The target is a hemerythrin domain-containing protein from Comamonadaceae.

Target sequence: MRPETITELTTEQLQATSDQDLVKHILSRYHAIHREQLPELIRLAQKVESVHASSGNCPHGLADCLQGLAQELDAHMRKEEMVLFPLISRGQGAMAAMPINVMRMEHEDHGAELQRLAALTHDITTPEGACTTWRKLYQGLREFRDDLLAHIDTENNILFERFAPTH

Starting nanobody sequence (both chains are numbered sequentially): EVQLVESGGGLVQAGGSLGLSCSASGLTVSTASMGWYRQAPGKQREFVARIYSFGYIFYADTVKGRFTISRDNAKNTVYLQMNSLKPEDTAVYYCSSYVRRRGYYWGQGTLVTVSS

Co-folded model of the target and the binder:
Amino acid sequence: MRPETITELTTEQLQATSDQDLVKHILSRYHAIHREQLPELIRLAQKVESVHASSGNCPHGLADCLQGLAQELDAHMRKEEMVLFPLISRGQGAMAAMPINVMRMEHEDHGAELQRLAALTHDITTPEGACTTWRKLYQGLREFRDDLLAHIDTENNILFERFAPTH
Amino acid sequence: EVQLVESGGGLVQAGGSLGLSCSASGLTVSTASMGWYRQAPGKQREFVARIYSFGYIFYADTVKGRFTISRDNAKNTVYLQMNSLKPEDTAVYYCSSYVRRRGYYWGQGTLVTVSS
């Protein structure tokens, strides 16, 4: 029931937030939440693929797609947590240009994986007559997709812009 | 060399519409992350819209429902269609790009003035 206690911030509110508070927001709203979301989604995907393997709507390969994304996203988040965010929080953002470029590149890779997830699931469209587990999976996938996109947007378009070269 | 050239700025009355263009050279818009930012006099530059290389589009809350970002890959151009303009939309509008392994690039900006 954690998401019910999180108030979404507008773009303007995020832009007004200090570097330190914006980093704390990203960690609690996105990093922690993704680590909770993905194990459950993988388990649900494995169950749906096993139980409904003969269905024409079965999202074959979805669990493997999610496992790969979970590994890459966790590695990505750890680089931010261990290197980039400490630099930013200490006021050393001038040293952040190369780590930021790497993070932007990995964000493009995560976006491409979301396209693959959409292809496997017909844009995360719950099949007519889907069982409770299948409906729960696809609802969770839509929530995860929206959260990951918002996570990428917050970092790319708000946090990282604070350290872009001035020209 | 990467160049981004904005055009289409001008004076428009509140409630009106204006279309901005960003012509790119030295990069391919279909494989880049293209965005629009704006800077009003005396204020910090702020995010307006982005179209990612993977097709997703994100808007700042203040422009959702009024502004539309799009791209024309054949013309290597990104657009910002601005409808229902308000005096608060008055700013210099900048096109930006992020290109994998090459970094961030900015245009010189185009002025949009919305009169009441």

All structures and outcomes here are computed predictions, not laboratory measurements.

## Design 1

The binder's tyrosine 52 (CDR2) and tyrosine 98 (CDR3) both change to phenylalanine. Tyr52 packs against target Ile152 and Asp153 and hydrogen-bonds to Asp153 and Asn157, while Tyr98 rests on target Arg104. The design ranks lower than the start, which remains the working design. No reliable pose emerges, possibly because Phe52 lacks the hydrogen-bonding hydroxyl.

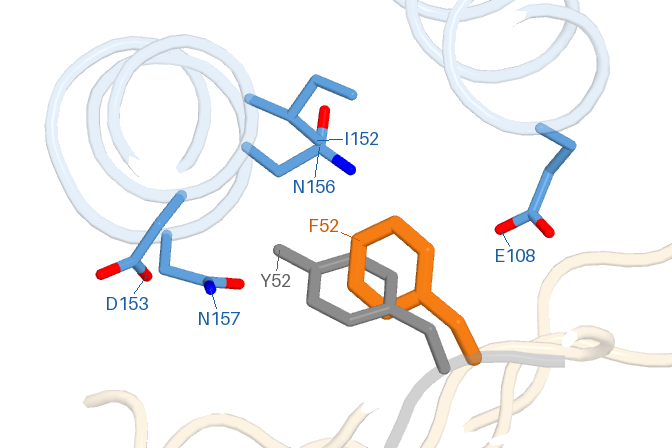
Tyrosine 52 to phenylalanine (old side chain gray, new orange) near target Ile152, Asp153 and Asn157 (blue). These views use one predicted model apiece and draw its polar contacts as dashes; only those that persist from model to model count as bonds in the text.

## Design 2

Two CDR2 residues change: arginine 50 to asparagine and phenylalanine 54 to tyrosine. Arg50 hydrogen-bonds to target Asn157, and Phe54 lies against target Glu108, Gly111, Gln115 and Leu149. Predicted affinity is much lower, and the complex cannot be placed with confidence. Asparagine may be too short to replace arginine, or the added hydroxyl may fit poorly.

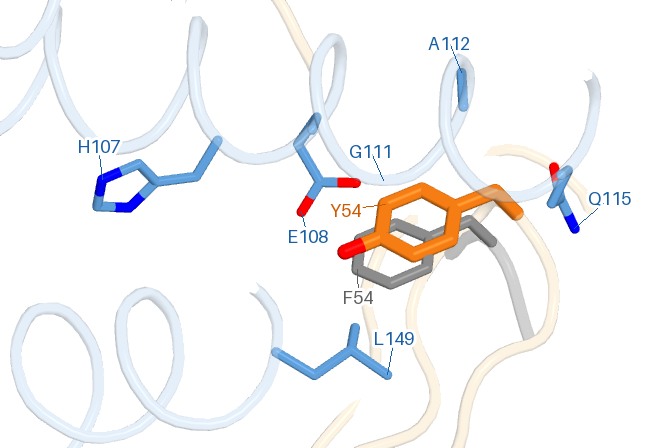
Phenylalanine 54 to tyrosine, with target Glu108, Gly111, Gln115 and Leu149.

## Design 3

The substitutions are phenylalanine 58 to asparagine (CDR2) and tyrosine 98 to phenylalanine. The old rings touch target Asp153 and Arg104, respectively. The pair is predicted to strengthen binding greatly, and this becomes the working design.

Asn58 hydrogen-bonds to target Asp153 and Asn157, and binder Tyr56 also gains a hydrogen bond to Asp153. Phe98 spreads across target Asn101, Arg104, Met105 and Glu108. An amide plausibly suits a carboxylate better than a nonpolar ring does, although the broader packing at 98 may also contribute.

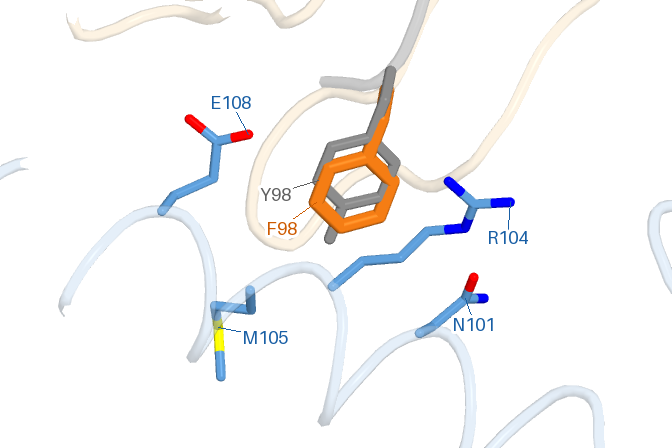
Tyrosine 98 to phenylalanine, with target Asn101, Arg104, Met105 and Glu108.

## Design 4

Binder arginine 50 changes to lysine, and glycine 103 (CDR3) to methionine. Arg50 bonds to target Asn157 while lying near the like-charged target Arg104; Gly103 only grazes target Asn101. The design ranks far below the working design and has no dependable pose. Lysine may not reproduce arginine's hydrogen-bond geometry, and methionine may crowd or stiffen the loop.

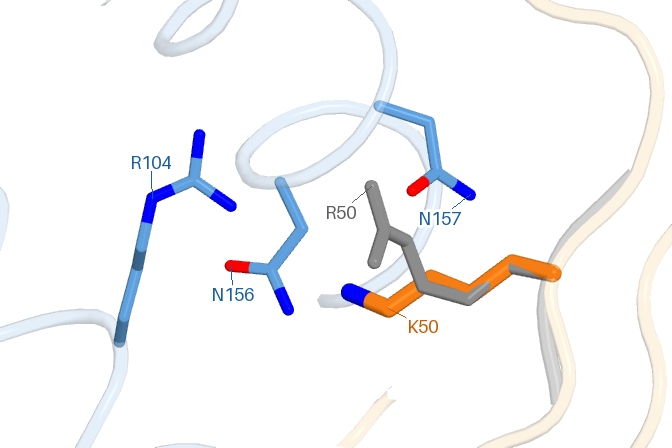
Arginine 50 to lysine, overlaid on the earlier pose near target Arg104 and Asn157.

## Design 5

This design combines tyrosine 52 to leucine with phenylalanine 54 to tyrosine. Tyr52 contacts target Ile152, Asp153 and Asn157, and Phe54 covers the surface around target Gly111. The combination is computed to be strongly unfavorable, leaving the binder's position uncertain. Leucine cannot supply the side-chain hydrogen bonds of Tyr52, though Tyr54 may share responsibility.

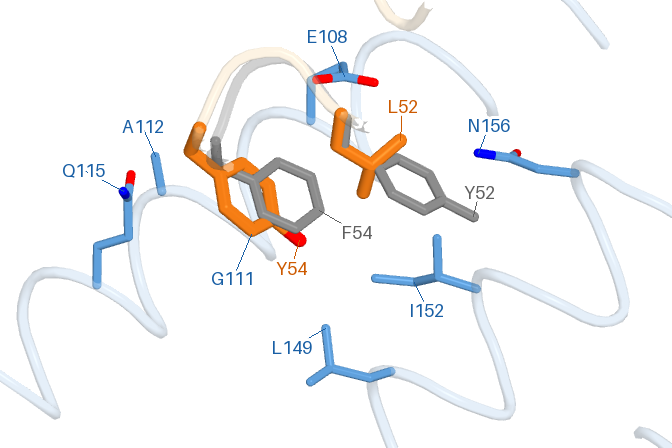
Tyrosine 52 to leucine and phenylalanine 54 to tyrosine on the earlier pose, with target Gly111, Leu149 and Ile152.

## Design 6

The binder takes tyrosine 56 to threonine (CDR2) and tyrosine 104 to tryptophan (CDR3). Tyr56 packs on target Leu149 and bonds to Asp153; Tyr104 packs on target Arg104 and Ala164 and bonds to Glu161. The modelled interaction gets much weaker. The binder moves to another pose, with Thr56 on target Gln46 and Trp104 on target His60. Losing the tyrosines' bonds to acidic residues may destabilize the original arrangement.

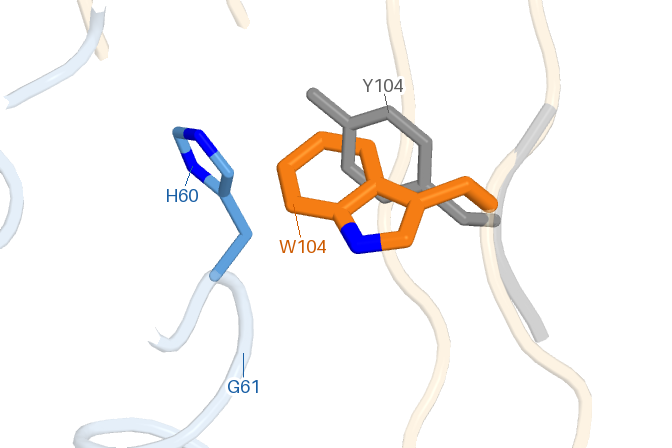
Tyrosine 104 to tryptophan, with the old binder laid onto the new pose near target His60 and Gly61.

## Design 7

Here tyrosine 104 to tryptophan accompanies phenylalanine 54 to arginine. The former residue bonds to target Glu161, and the latter packs between target Glu108, Gly111, Gln115 and Leu149. Predicted affinity is far lower, with no convincing pose. A flexible, charged chain may be a poor replacement for a flat ring at 54, but Trp104 could also be responsible.

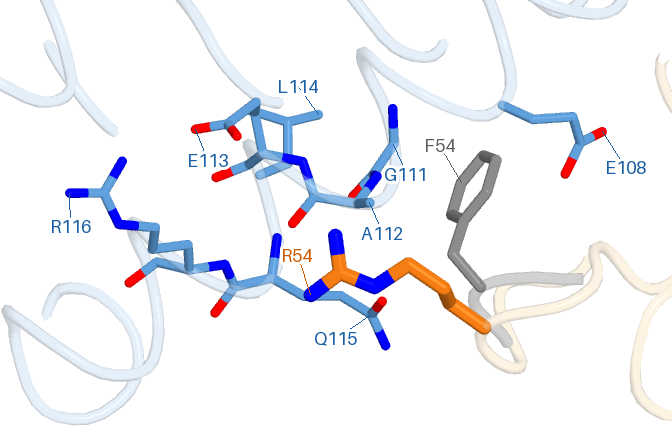
Phenylalanine 54 to arginine on the earlier pose, with target Glu108, Gly111 and Gln115.

## Design 8

The substitutions are phenylalanine 54 to tryptophan and tyrosine 104 to arginine. Phe54 sits over target Gly111 and Leu149, and Tyr104 touches target Arg104, Glu161 and Ala164. The design ranks lower.

Trp54 reaches target His107 but leaves Leu149. The binder's new Arg104 forms a salt bridge with target Glu161, yet lies close to the target's own Arg104. Binder Arg45 loses its salt bridge to Glu161, and binder Tyr52 bonds to target Asn156 instead of Asn157. Repulsion and lost contacts may outweigh the new charge pair.

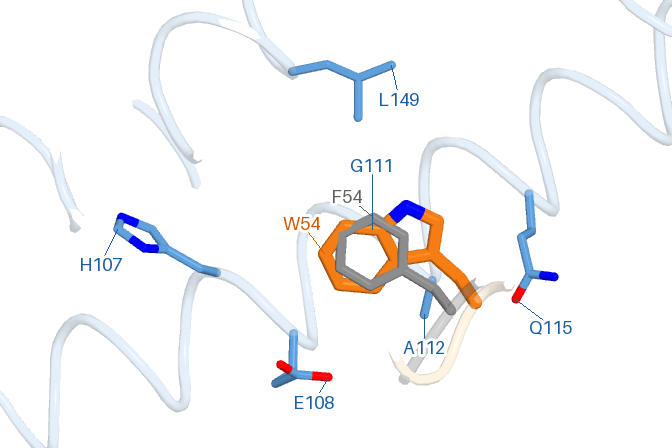
Phenylalanine 54 to tryptophan, with target His107, Glu108, Gly111, Gln115 and Leu149.

## Design 9

Binder asparagine 58 changes to phenylalanine, and phenylalanine 98 to tryptophan. Asn58 bonds to target Asp153 and Asn157; Phe98 covers target Asn101, Arg104, Met105 and Glu108. These substitutions are predicted to weaken binding substantially. Phe58 only packs on Asp153, Trp98 bonds to Asn101 but leaves Glu108, and binder Thr62 loses contact with target Glu12. The missing polar contacts at 58 are one likely cost.

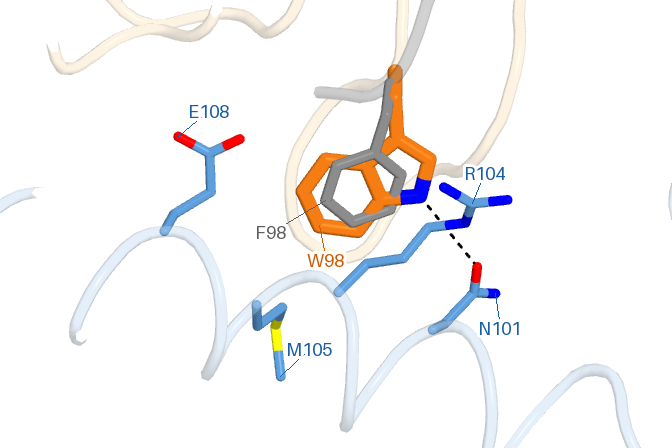
Phenylalanine 98 to tryptophan, with target Asn101, Arg104, Met105 and Glu108.

## Design 10

Serine 53 to threonine (CDR2) is paired with asparagine 58 to phenylalanine. Ser53 hydrogen-bonds to target Glu108, and Asn58 to target Asp153 and Asn157. The modelled interaction becomes much weaker. Thr53 keeps its bond, whereas Phe58 loses those of asparagine. This points to position 58, though threonine's extra methyl group is not tested separately.

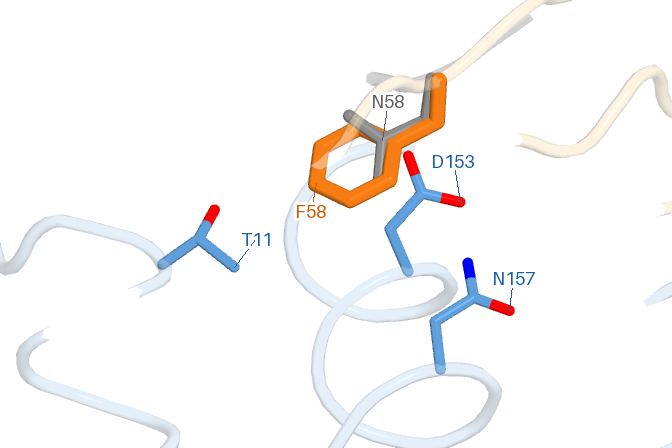
Asparagine 58 to phenylalanine, with target Thr11, Asp153 and Asn157.

## Design 11

The binder receives phenylalanine 54 to tryptophan and arginine 102 to tyrosine (CDR3). Phe54 packs on target Glu108, Gly111, Gln115 and Leu149, while Arg102 has no persistent target contact. Predicted affinity is higher, and both substitutions pass into the working design.

Trp54 retains those contacts and the backbone hydrogen bond to Gln115, and extends to target His107 and Ile152. Binder Ser33 gains a bond to target Glu108. The larger ring probably covers this helical surface more fully, suggesting that the other substitution was the liability in design 8. Tyr102 makes no lasting contact, but an indirect effect remains possible.

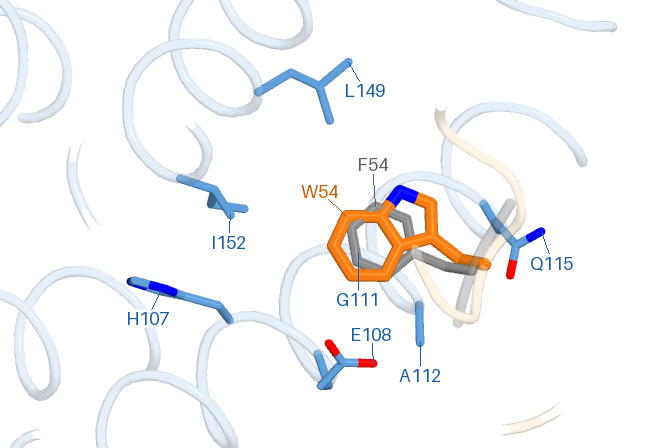
Phenylalanine 54 to tryptophan, with target His107, Gly111, Gln115, Leu149 and Ile152.

## Design 12

Two CDR3 residues change: phenylalanine 98 to tyrosine and arginine 100 to alanine. Phe98 packs on target Arg104, Met105 and Glu108; Arg100 packs on Met105 and forms a salt bridge with target Asp109. The result is computed to be highly unfavorable. Tyr98 shifts to bond with target Asn101, and Ala100 scarcely reaches Met105. Loss of the salt bridge and of packing around Met105 is a plausible cause.

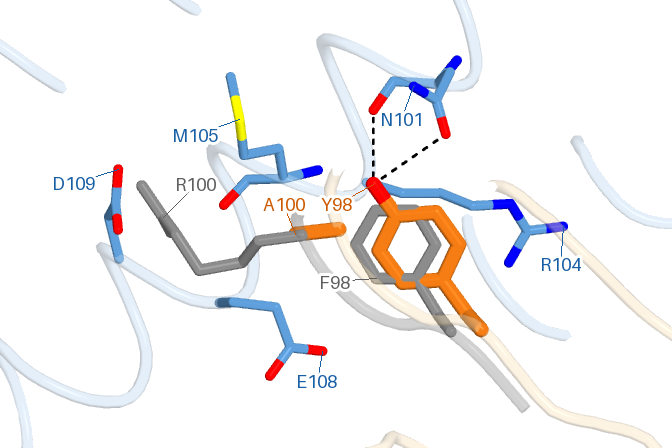
Phenylalanine 98 to tyrosine and arginine 100 to alanine, with target Asn101, Met105 and Asp109.

## Design 13

This design carries tryptophan 54 to valine and asparagine 58 to phenylalanine. Trp54 spans the target from His107 to Ile152, and Asn58 bonds to target Asp153. It ranks much lower, and no trustworthy pose is found. Valine is probably too small to cover that surface, while phenylalanine again removes a hydrogen-bond donor.

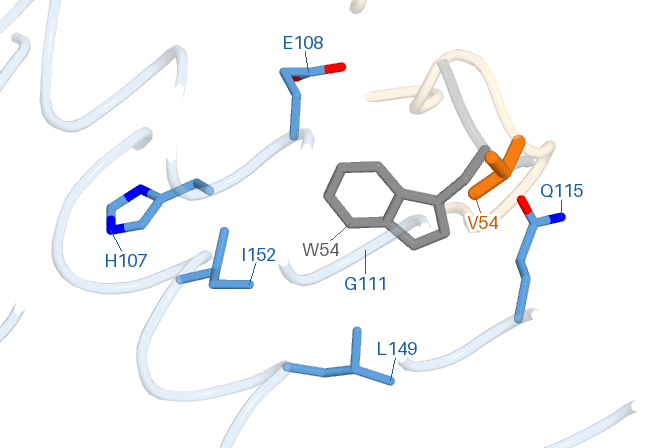
Tryptophan 54 to valine on the earlier pose, with target His107, Gly111, Leu149 and Ile152.

## Design 14

In CDR3, the substitutions are arginine 100 to isoleucine and glycine 103 to tyrosine. Arg100 pairs with target Asp109 beside Met105, and Gly103 brushes target Asn101. The modelled interaction gets far weaker, and the pose is unresolved. Isoleucine cannot form the salt bridge, and a bulky residue at 103 may distort the loop.

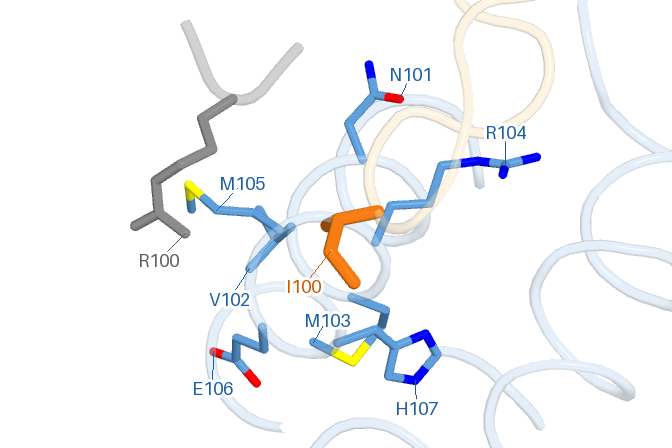
Arginine 100 to isoleucine on the earlier pose, with target Asn101, Arg104 and Met105.

## Design 15

Adjacent binder residues change: serine 53 to methionine and tryptophan 54 to glutamine. Ser53 bonds to target Glu108, and Trp54 packs broadly around target Gly111. The pair is predicted to weaken binding sharply, with no settled pose. Removing both a hydroxyl and an aromatic surface likely deprives CDR2 of its hold on this helix.

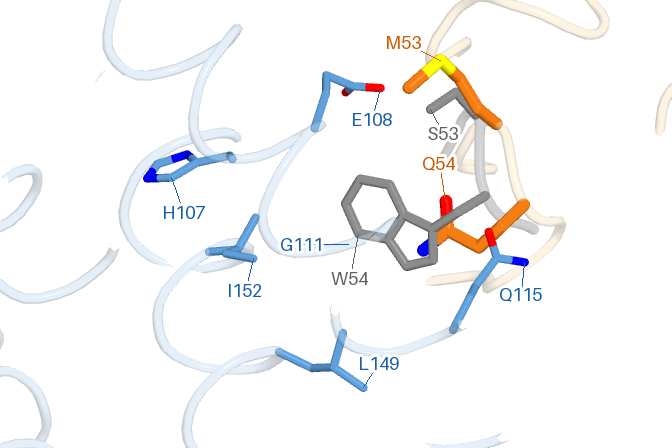
Serine 53 to methionine and tryptophan 54 to glutamine on the earlier pose, with target Glu108, Gly111 and Gln115.

## Design 16

Asparagine 58 to histidine is combined with phenylalanine 98 to tyrosine. Asn58 bonds to target Asp153, and Phe98 lies on target Arg104, Met105 and Glu108. Predicted affinity is lower. Both new residues preserve these contacts, and Tyr98 adds a bond to the Met105 backbone. However, binder Ser33 loses target Glu108 and Trp54 loses target His107, so the larger side chains may displace their neighbors.

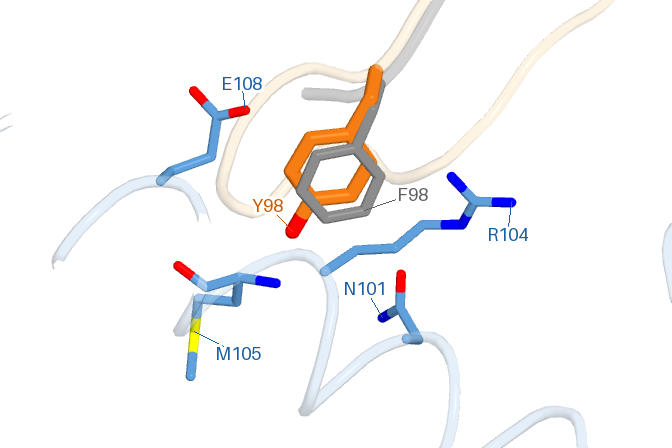
Phenylalanine 98 to tyrosine, with target Arg104, Met105 and Glu108.

## Design 17

The binder takes phenylalanine 98 to glutamine and arginine 100 to phenylalanine. Both old residues pack on target Met105; Phe98 also touches target Arg104 and Glu108, and Arg100 pairs with target Asp109. The design ranks far lower. The Met105 contacts survive, but Gln98 no longer reaches Glu108 and the salt bridge disappears. Packing on methionine alone appears insufficient.

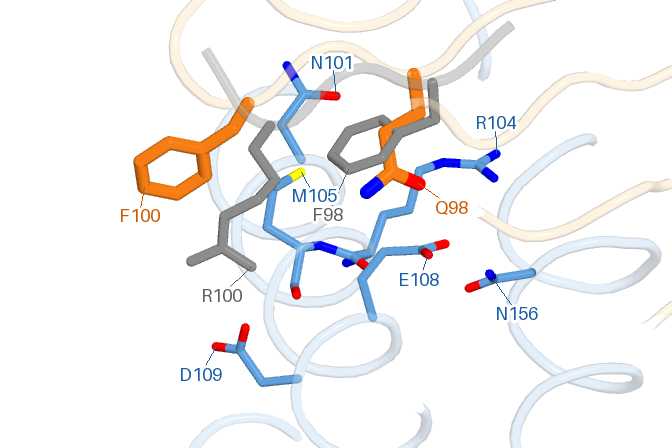
Phenylalanine 98 to glutamine and arginine 100 to phenylalanine, with target Met105, Glu108 and Asp109.

## Design 18

The CDR2 substitutions are tyrosine 52 to leucine and tyrosine 56 to asparagine. These tyrosines pack on target Ile152 and Leu149, respectively, and both bond to target Asp153. The change is computed to be very unfavorable, and the binder has no well-defined placement. Shorter side chains probably cannot combine nonpolar packing with a bond to the aspartate.

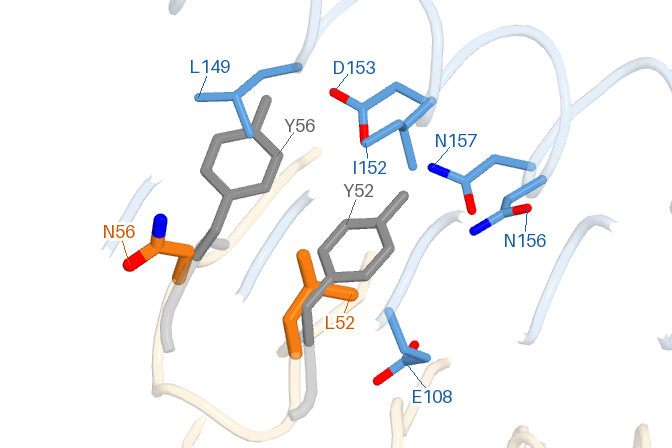
Tyrosine 52 to leucine and tyrosine 56 to asparagine on the earlier pose, with target Leu149, Ile152 and Asp153.

## What the predictions favor

Design 11 is the best overall, ranking far above the start with a confidently predicted interface. It carries phenylalanine 54 to tryptophan, phenylalanine 58 to asparagine, tyrosine 98 to phenylalanine and arginine 102 to tyrosine.

Final sequence: EVQLVESGGGLVQAGGSLGLSCSASGLTVSTASMGWYRQAPGKQREFVARIYSWGYINYADTVKGRFTISRDNAKNTVYLQMNSLKPEDTAVYYCSSFVRRYGYYWGQGTLVTVSS

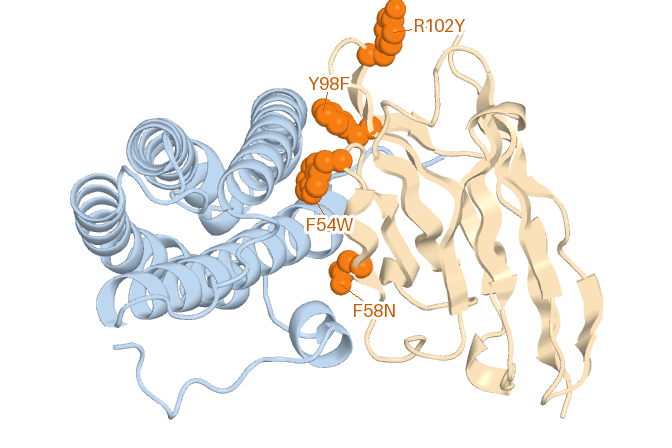
The final complex, with the target pale blue, the binder pale orange and the side chains that differ from the start as orange spheres.

Because substitutions came in pairs, preferences at single positions are inferences. Around target Asp153 and Asn157, the predictions favor hydrogen-bond donors: binder Arg50, Tyr52, Tyr56 and the compact Asn58, with the tyrosine rings also covering target Ile152 and Leu149. The surface around target Gly111 suits a large aromatic residue at binder position 54, preferably tryptophan, beside a small hydroxyl residue at 53 for target Glu108.

In CDR3, the predictions favor Phe98 against target Arg104 and Met105, Arg100 for the salt bridge with target Asp109, and Tyr104 to bond with target Glu161. Framework residues add contacts to target Thr10, Thr11, Glu12, Asn157 and Glu161, but none was varied.

The predictions disfavor designs that remove the CDR2 tyrosines or Arg100, put phenylalanine at 58, place a nonaromatic residue at 54, enlarge Gly103, or bring another positive charge near target Arg104.